Client: A phenylalanine on one of the target's helices touches both chains of my antibody Fv. The target is an antitoxin Xre/MbcA/ParS-like toxin-binding domain-containing protein.

Target sequence: MERKTYERFVEDLKRSATAAGKPIIDPKLFARALSMDLQALAADAHVHRVTLSRAQGTEKLQGFLRDALQVLRVATDINGDFRHALFWFRNEPISTFDYLTPEQLVSEGRTQDLVRYLQSLKAGAAG

Starting design: VH: QVQLVQSGAEVKKPGASVKVSCKAFGYTFTNYRIHWVRQAPGQGLEWVGWIDFNSGVTNYAQKFQGRVTMTRDTSISTAYMELSRLRSDDTAVYYCARSELLKFFFDIWGQGTMVTVSS VL: DIQMTQSPSSVSASVGDRVTIACRASESGLSILNWYQQRPGKAPQLLIYAADSLESGVPSRFSGSGSGTDFTLTINSLQPEDFATYYCQQYRGRQITFGGGTKLEIK

Co-folded model of the target and the binder:
């Protein structure tokens, strides 16, 4: 099912990279899955491009990646399709957030506002 | 069963405007988009734009920017497409179609509305 | 602008045949590719979404495959009701584009 596809995706990302002996989210595999160039990922996470190779475990980068994955999980729970959640994350301007995309909202530190919005859709208007 | 029902055929002169309606039945949830897709006689499908039914936000194909206006009335579950400054090459069947929020396909289509533009 | 090239533009086949229809996007990138069937005089109907997922109620003789820029729709064991026009359709960015269509006719 699509929830299992999301979970496998996250596991693959964590198996591909470590920092200080602990699994971390692989930023290069994340960028590839989202068809995102590495400069764009670095800009989103507010890090230098070299951080993606040389300091993948930094909290700024990993914080962005965790937040993005949280949004993707909630979106996948709503639509039942991880591939559609990926497309939505990159491409869908949201009117109630000044037409920012989910990617832009996560980059700007508005992840929890976006998650609450998504959860309100899941619960319905009367929620 | 969810259904989209469109207004009847229209005959217009060049330079006029046309407004086609698309009413949703059997579904009261407003978290979807209504797309408009046209098909000239003997031709393929062409996307015109969408309206987000809940927010009223629109996205138009560049070809139609400035000539198309999409609106909706949530109280009667109806979306509208108005095309202005009609030309003979706007003659087509105009379909409405639905996509649910976060789903990127058109799962339900209206029956189509023939718009004929002739002098 | 993204263009979708669909081939062939028409195909003649017999009941029971296997038919393959191709759709090519002009650019690669994150996208969603769908297939629709349109019977004469009717609205299109969703057949396959996200390249390879069958819509509910669609017979299993229909299948989709592909990724990137190259996609196919396959009909195994063609039936009389399958004579229709088939369209691929892509979401990419804020753009939505249909292929030119493939008309499937009985031989």
């Amino acid at each position: 099912m699509e929830r299992k596809t999301y979970e496998r995706f996250v596991e693959d990302l964590k198996r591909s990279a470590t920092a200080a002996g602990k699994p971390i989210i692989d930023p290069k595999l994340f960028a590839r899955a989202l068809s995102m160039d590495l400069q764009a990922l670095a800009a989103d996470a507010h890090v230098h491009r070299v951080t993606l190779s040389r300091a993948q475990g930094t909290e700024k980068l990993q914080g962005f990646l965790r937040d993005a994955l949280q949004v993707l999980r909630v979106a996948t729970d709503i639509n039942g399709d991880f591939r559609h959640a990926l497309f939505w994350f990159r491409n869908e301007p949201i009117s109630t957030f000044d037409y920012l995309t989910p990617e832009q909202l996560v980059s700007e530190g508005r992840t929890q506002d976006l998650v609450r919005y998504l959860q309100s859709l899941k619960a319905g208007a009367a929620g | 069963q969810v259904q989209l029902v469109q207004s009847g055929a229209e005959v217009k002169k060049p330079g006029a405007s046309v407004k086609v309606s698309c009413k949703a039945f059997g579904y009261t949830f407003t978290n979807y988009r209504i797309h408009w897709v046209r098909q000239a006689p003997g031709q393929g499908l062409e996307w015109v734009g969408w309206i987000d039914f809940n927010s009223g936000v629109t996205n138009y194909a560049q070809k139609f920017q400035g000539r198309v206006t999409m609106t909706r009335d949530t109280s009667i579950s109806t979306a509208y497409m108005e095309l202005s400054r009609l030309r003979s090459d706007d003659t087509a069947v105009y379909y409405c179609a639905r996509s649910e929020l976060l789903k990127f396909f058109f799962d339900i289509w209206g029956q189509g509305t023939m718009v004929t533009v002739s002098s | 602008d993204i263009q979708m090239t669909q081939s062939p533009s028409s195909v003649s086949a017999s009941v029971g045949d296997r038919v393959t229809i191709a759709c090519r996007a002009s650019e690669s990138g994150l996208s969603i590719l769908n297939w629709y069937q349109q019977r004469p005089g009717k609205a299109p109907q969703l057949l396959i979404y996200a390249a390879d997922s069958l819509e509910s109620g669609v017979p299993s003789r229909f299948s989709g495959s592909g990724s990137g820029t190259d996609f196919t729709l396959t009909i195994n064991s063609l039936q009389p009701e399958d004579f229709a026009t088939y369209y691929c359709q892509q979401y990419r960015g804020r753009q939505i584009t249909f292929g030119g269509g493939t008309k499937l006719e009985i031989k």

Consultant: That is target F87. I mark binder residues HC or LC for heavy or light chain, numbered sequentially along each. However plausible they look, the structures and binding effects here are computed, not measured.

Client: LC G93, in CDR-L3, only grazes target F87 and N91. Does LC G93D improve affinity?

Consultant: No, predicted affinity drops sharply, and the candidate has no reliable binding mode. There may be too little room for a charged side chain, or the loop may need glycine's flexibility.

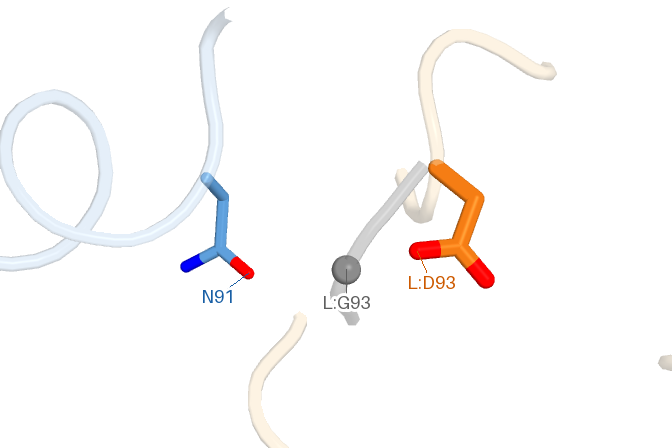
LC G93D beside target N91, with the old residue gray, the new one orange and the target blue. Dashes in these pictures mark polar contacts in a single prediction; a bond that most other predictions lack is treated as absent in the text.

Client: HC F105, in CDR-H3, rests against target H84. Is HC F105H favourable for binding?

Consultant: No, it is predicted to be very unfavourable, leaving the complex uncertain. Histidine keeps a ring, but is probably too polar or too small to replace phenylalanine here.

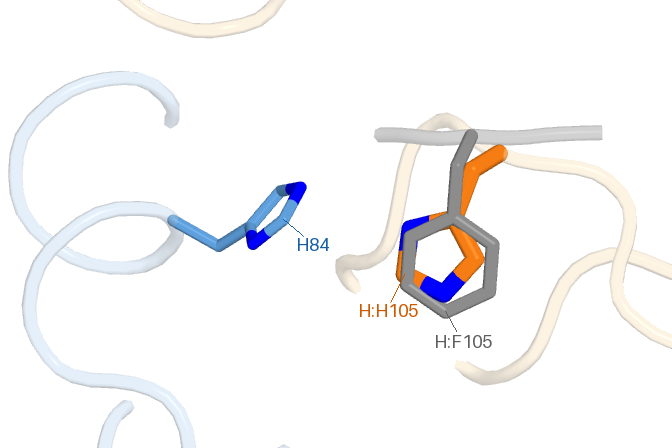
HC F105H beside target H84.

Client: HC L102, in CDR-H3, nestles against target A75, N79 and W88, and its backbone hydrogen-bonds to N79. Is complex formation favoured or disfavoured by HC L102Q?

Consultant: Strongly disfavoured in the prediction, with no trustworthy placement. Burying a polar amide in this largely hydrophobic patch is likely costly.

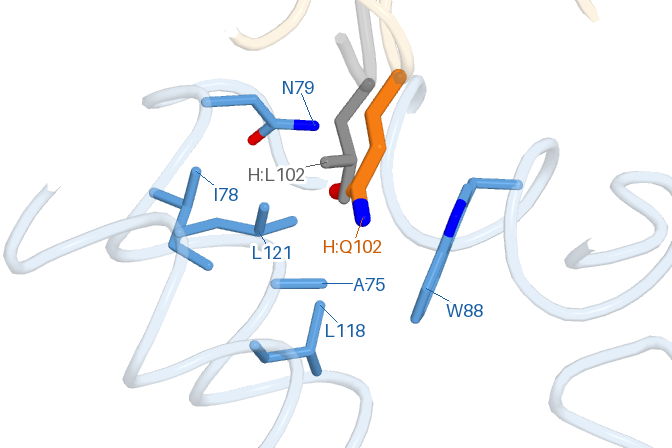
HC L102Q, laid onto the parent's pose, with target A75, I78, N79, W88, L118 and L121.

Client: LC Y91, in CDR-L3, leans on target F87. Is the LC Y91L candidate a stronger binder than the parent?

Consultant: No, it is predicted to be about equivalent, so the parent stays. Leucine still meets F87, suggesting that aromaticity is optional here. Elsewhere, HC L102 trades target A75 for I78, and LC R94 loses target P93.

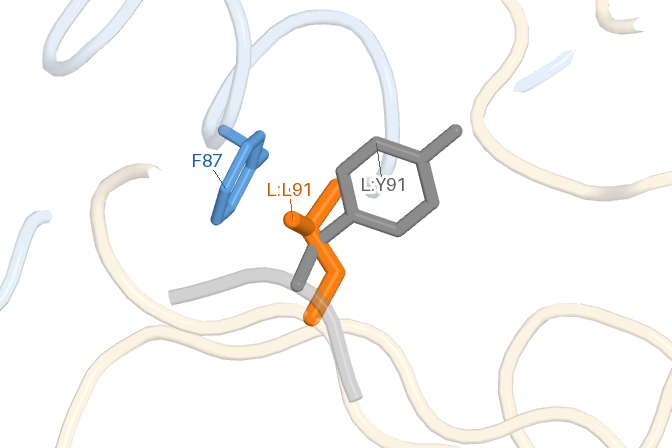
LC Y91L beside target F87.

Client: Back at HC L102, against target A75, N79 and W88, does binding survive HC L102T intact?

Consultant: No, modelled binding weakens greatly, and no dependable arrangement emerges. Threonine is shorter, branched near the backbone and partly polar. Like glutamine, it probably cannot supply leucine's hydrophobic fit.

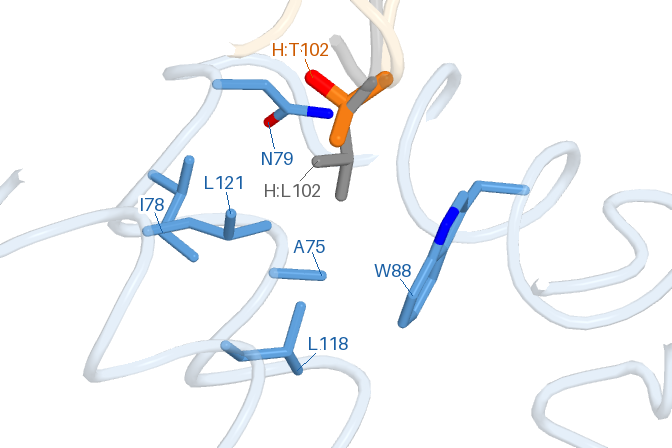
HC L102T, laid onto the parent's pose, with target A75, I78, N79, W88, L118 and L121.

Client: HC D52, in CDR-H2, makes no consistent contact with the target. Would HC D52R disrupt binding?

Consultant: Yes, predicted binding is severely disrupted, with no clear docking geometry. Direct contacts don't explain this. A longer, oppositely charged side chain might disturb the neighbouring binder loops.

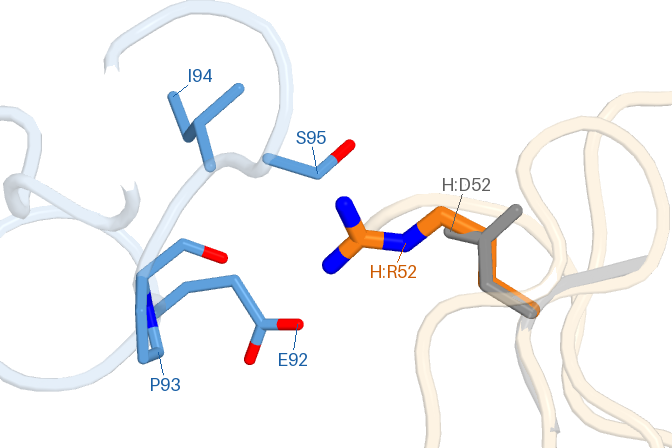
HC D52R, laid onto the parent's pose, with target E92, P93, I94 and S95.

Client: HC F104, in CDR-H3, sits among target H84, F87 and W88, with a backbone hydrogen bond to H84. Does HC F104D improve affinity?

Consultant: No, computed affinity falls steeply, and the binder cannot be placed with confidence. Aspartate presumably gives up the ring packing while pushing a charge into an aromatic cluster.

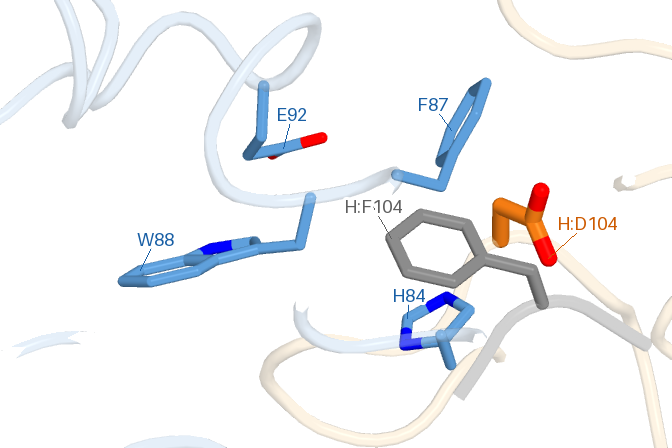
HC F104D with target H84, F87, W88 and E92.

Client: HC R33, in CDR-H1, forms a salt bridge with target E92. Is HC R33F a favourable mutation?

Consultant: No, it is modelled as highly unfavourable, without a convincing complex. Phenylalanine cannot pair with the glutamate's negative charge, which is the likely cause.

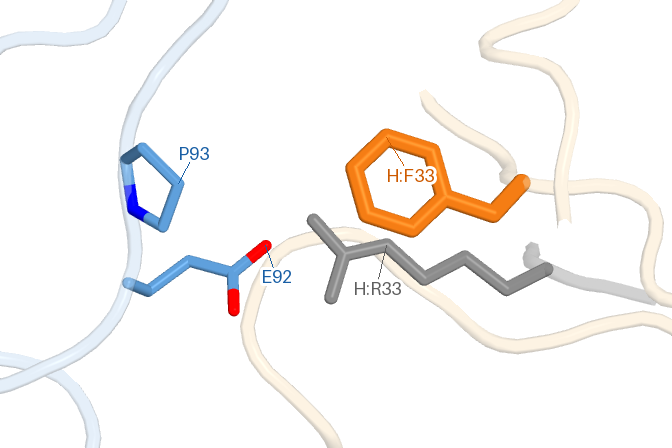
HC R33F with target E92 and P93.

Client: LC L30, in CDR-L1, lies against target F87 and R90. Does LC L30H favour or disfavour complex formation?

Consultant: It plainly disfavours it in the prediction, though less drastically than the earlier losses. Histidine merely brushes target S35, F87, R90 and N91, so its flat, polar ring seems to fit less snugly than leucine.

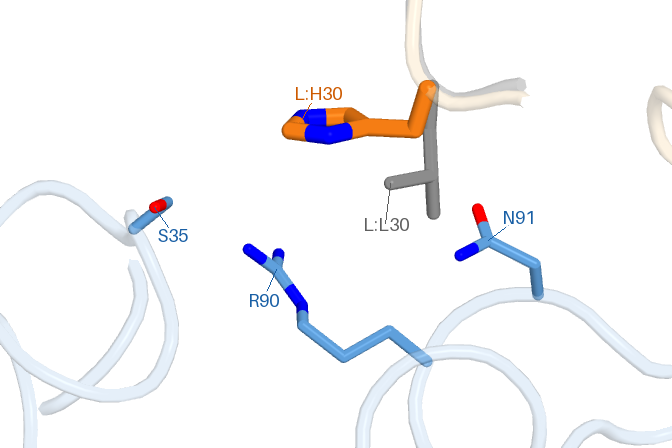
LC L30H with target S35, R90 and N91, the parent laid onto the candidate's pose.

Client: LC I32, also in CDR-L1, contacts target H84 and F87. Is LC I32L a stronger binder than the parent?

Consultant: No, it is expected to be far weaker, and its position on the target is unresolved. Size and hydrophobicity hardly change, so the particular shape of isoleucine may matter.

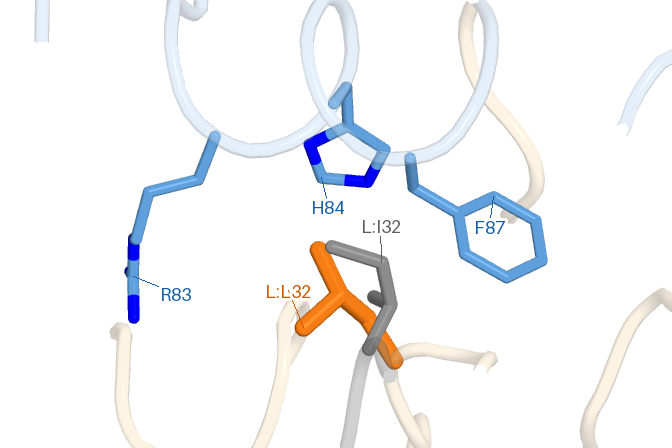
LC I32L with target R83, H84 and F87.

Client: The parent is still the starting design, with HC R33 paired to target E92. Does binding survive HC R33K intact?

Consultant: Yes, and predicted binding improves, making this the new parent. Lysine keeps the salt bridge. LC L30 gains contact with target L86, while LC R94 loses target P93 and HC D52 comes close to the like-charged E92. Positive charge appears to be the requirement, and the slimmer lysine may let the interface settle better despite those costs.

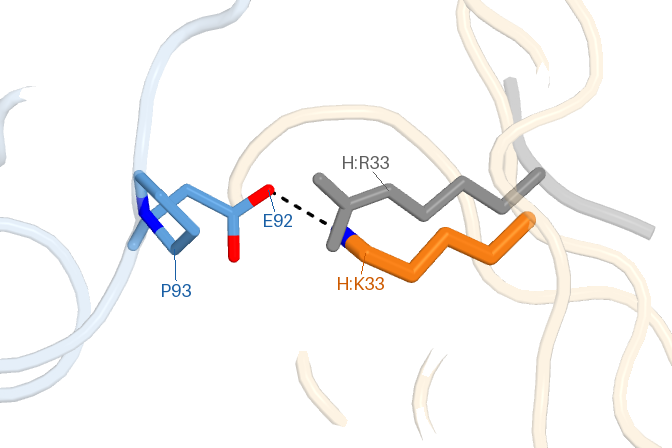
HC R33K with target E92 and P93.

Client: In this parent, HC F104 still touches target H84, F87 and W88, with its backbone bonded to H84. Would HC F104Y disrupt binding?

Consultant: No, it enhances predicted binding and joins HC R33K in the parent. Tyrosine keeps those ring contacts and adds a hydrogen bond to target E92, although the backbone bond to H84 is lost. Unlike aspartate, it probably offers a useful polar group without sacrificing aromatic packing.

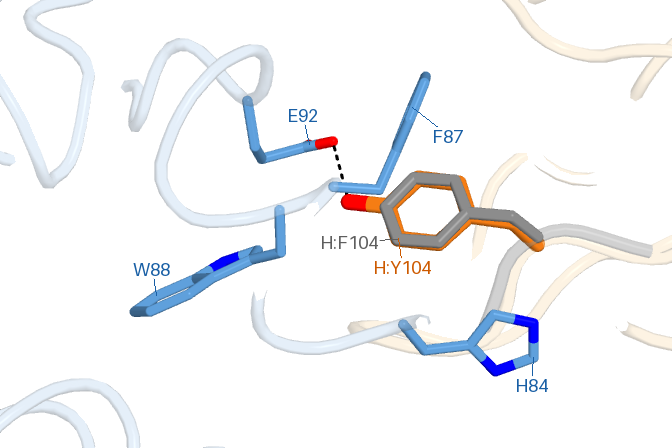
HC F104Y with target H84, F87, W88 and E92.

Client: Returning to LC I32, against target H84 and F87, does LC I32T improve affinity?

Consultant: No, predicted affinity drops heavily, with no credible bound structure. Threonine branches like isoleucine but is smaller and more polar. Together with the leucine candidate, this suggests that both shape and hydrophobic bulk count.

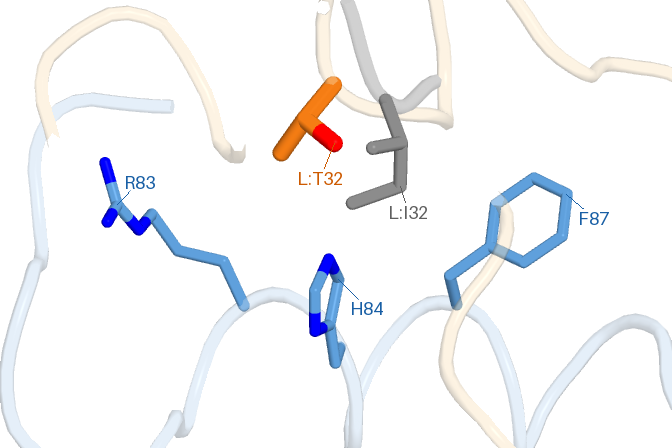
LC I32T, laid onto the parent's pose, with target R83, H84 and F87.

Client: LC Y91 still rests on target F87. Is LC Y91W favourable for binding?

Consultant: It is predicted to be roughly neutral, so tyrosine stays. Tryptophan contacts F87, as leucine does. The position seems to accept hydrophobic surfaces of quite different sizes.

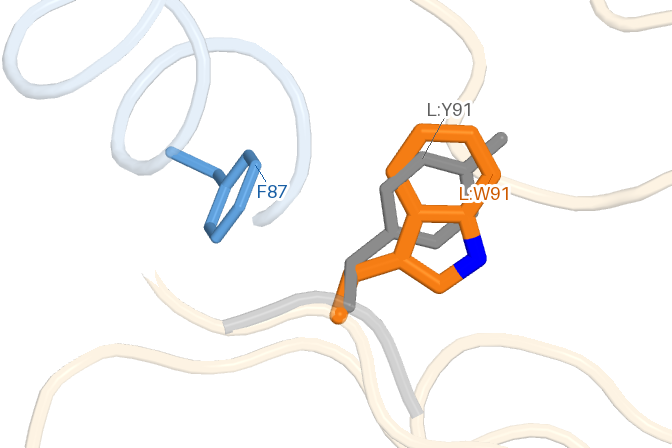
LC Y91W beside target F87.

Client: HC V57, in CDR-H2, touches target Y99 in the parent. Is complex formation favoured or disfavoured by HC V57A?

Consultant: Neither; modelled formation is essentially unaffected, and valine stays. Alanine still reaches Y99, so valine's extra methyl groups probably add little.

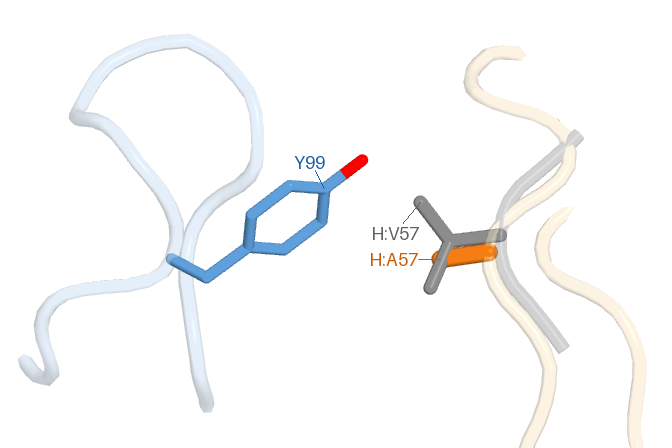
HC V57A beside target Y99.

Client: Which design comes out best overall?

Consultant: HC R33K+F104Y. It is predicted to bind far better than the starting design, with a confidently modelled interface.

Its sequence is: VH: QVQLVQSGAEVKKPGASVKVSCKAFGYTFTNYKIHWVRQAPGQGLEWVGWIDFNSGVTNYAQKFQGRVTMTRDTSISTAYMELSRLRSDDTAVYYCARSELLKYFFDIWGQGTMVTVSS VL: DIQMTQSPSSVSASVGDRVTIACRASESGLSILNWYQQRPGKAPQLLIYAADSLESGVPSRFSGSGSGTDFTLTINSLQPEDFATYYCQQYRGRQITFGGGTKLEIK

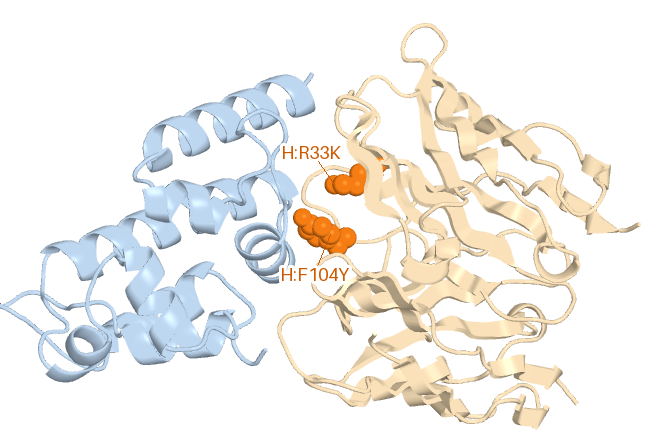
The whole final complex, with the target pale blue, the binder pale orange and the HC K33 and HC Y104 side chains as orange spheres.

Client: What does this target want from a binder?

Consultant: The predictions favour close hydrophobic packing around the helix bearing target H84, F87 and W88. That means an aromatic ring at HC 104, phenylalanine at HC 105, leucine at LC 30 and isoleucine at LC 32, plus leucine at HC 102 against target I78, N79 and W88.

They also favour polar partners for E92 in the adjoining target loop: a positive charge at HC 33, preferably lysine, and a hydrogen bond from tyrosine at HC 104. Target R83 forms a salt bridge with LC D52 and hydrogen bonds with LC A50 and LC S53, though no candidate tests their importance.

LC 91 and HC 57 tolerate the substitutions tried, without clear gain. The predictions argue against replacing the central hydrophobic side chains with polar ones that pack poorly, removing the charge opposite target E92, or assuming that leucine can stand in for isoleucine. They also favour keeping LC G93 and HC D52, since even a residue that hardly meets the target can be costly to change.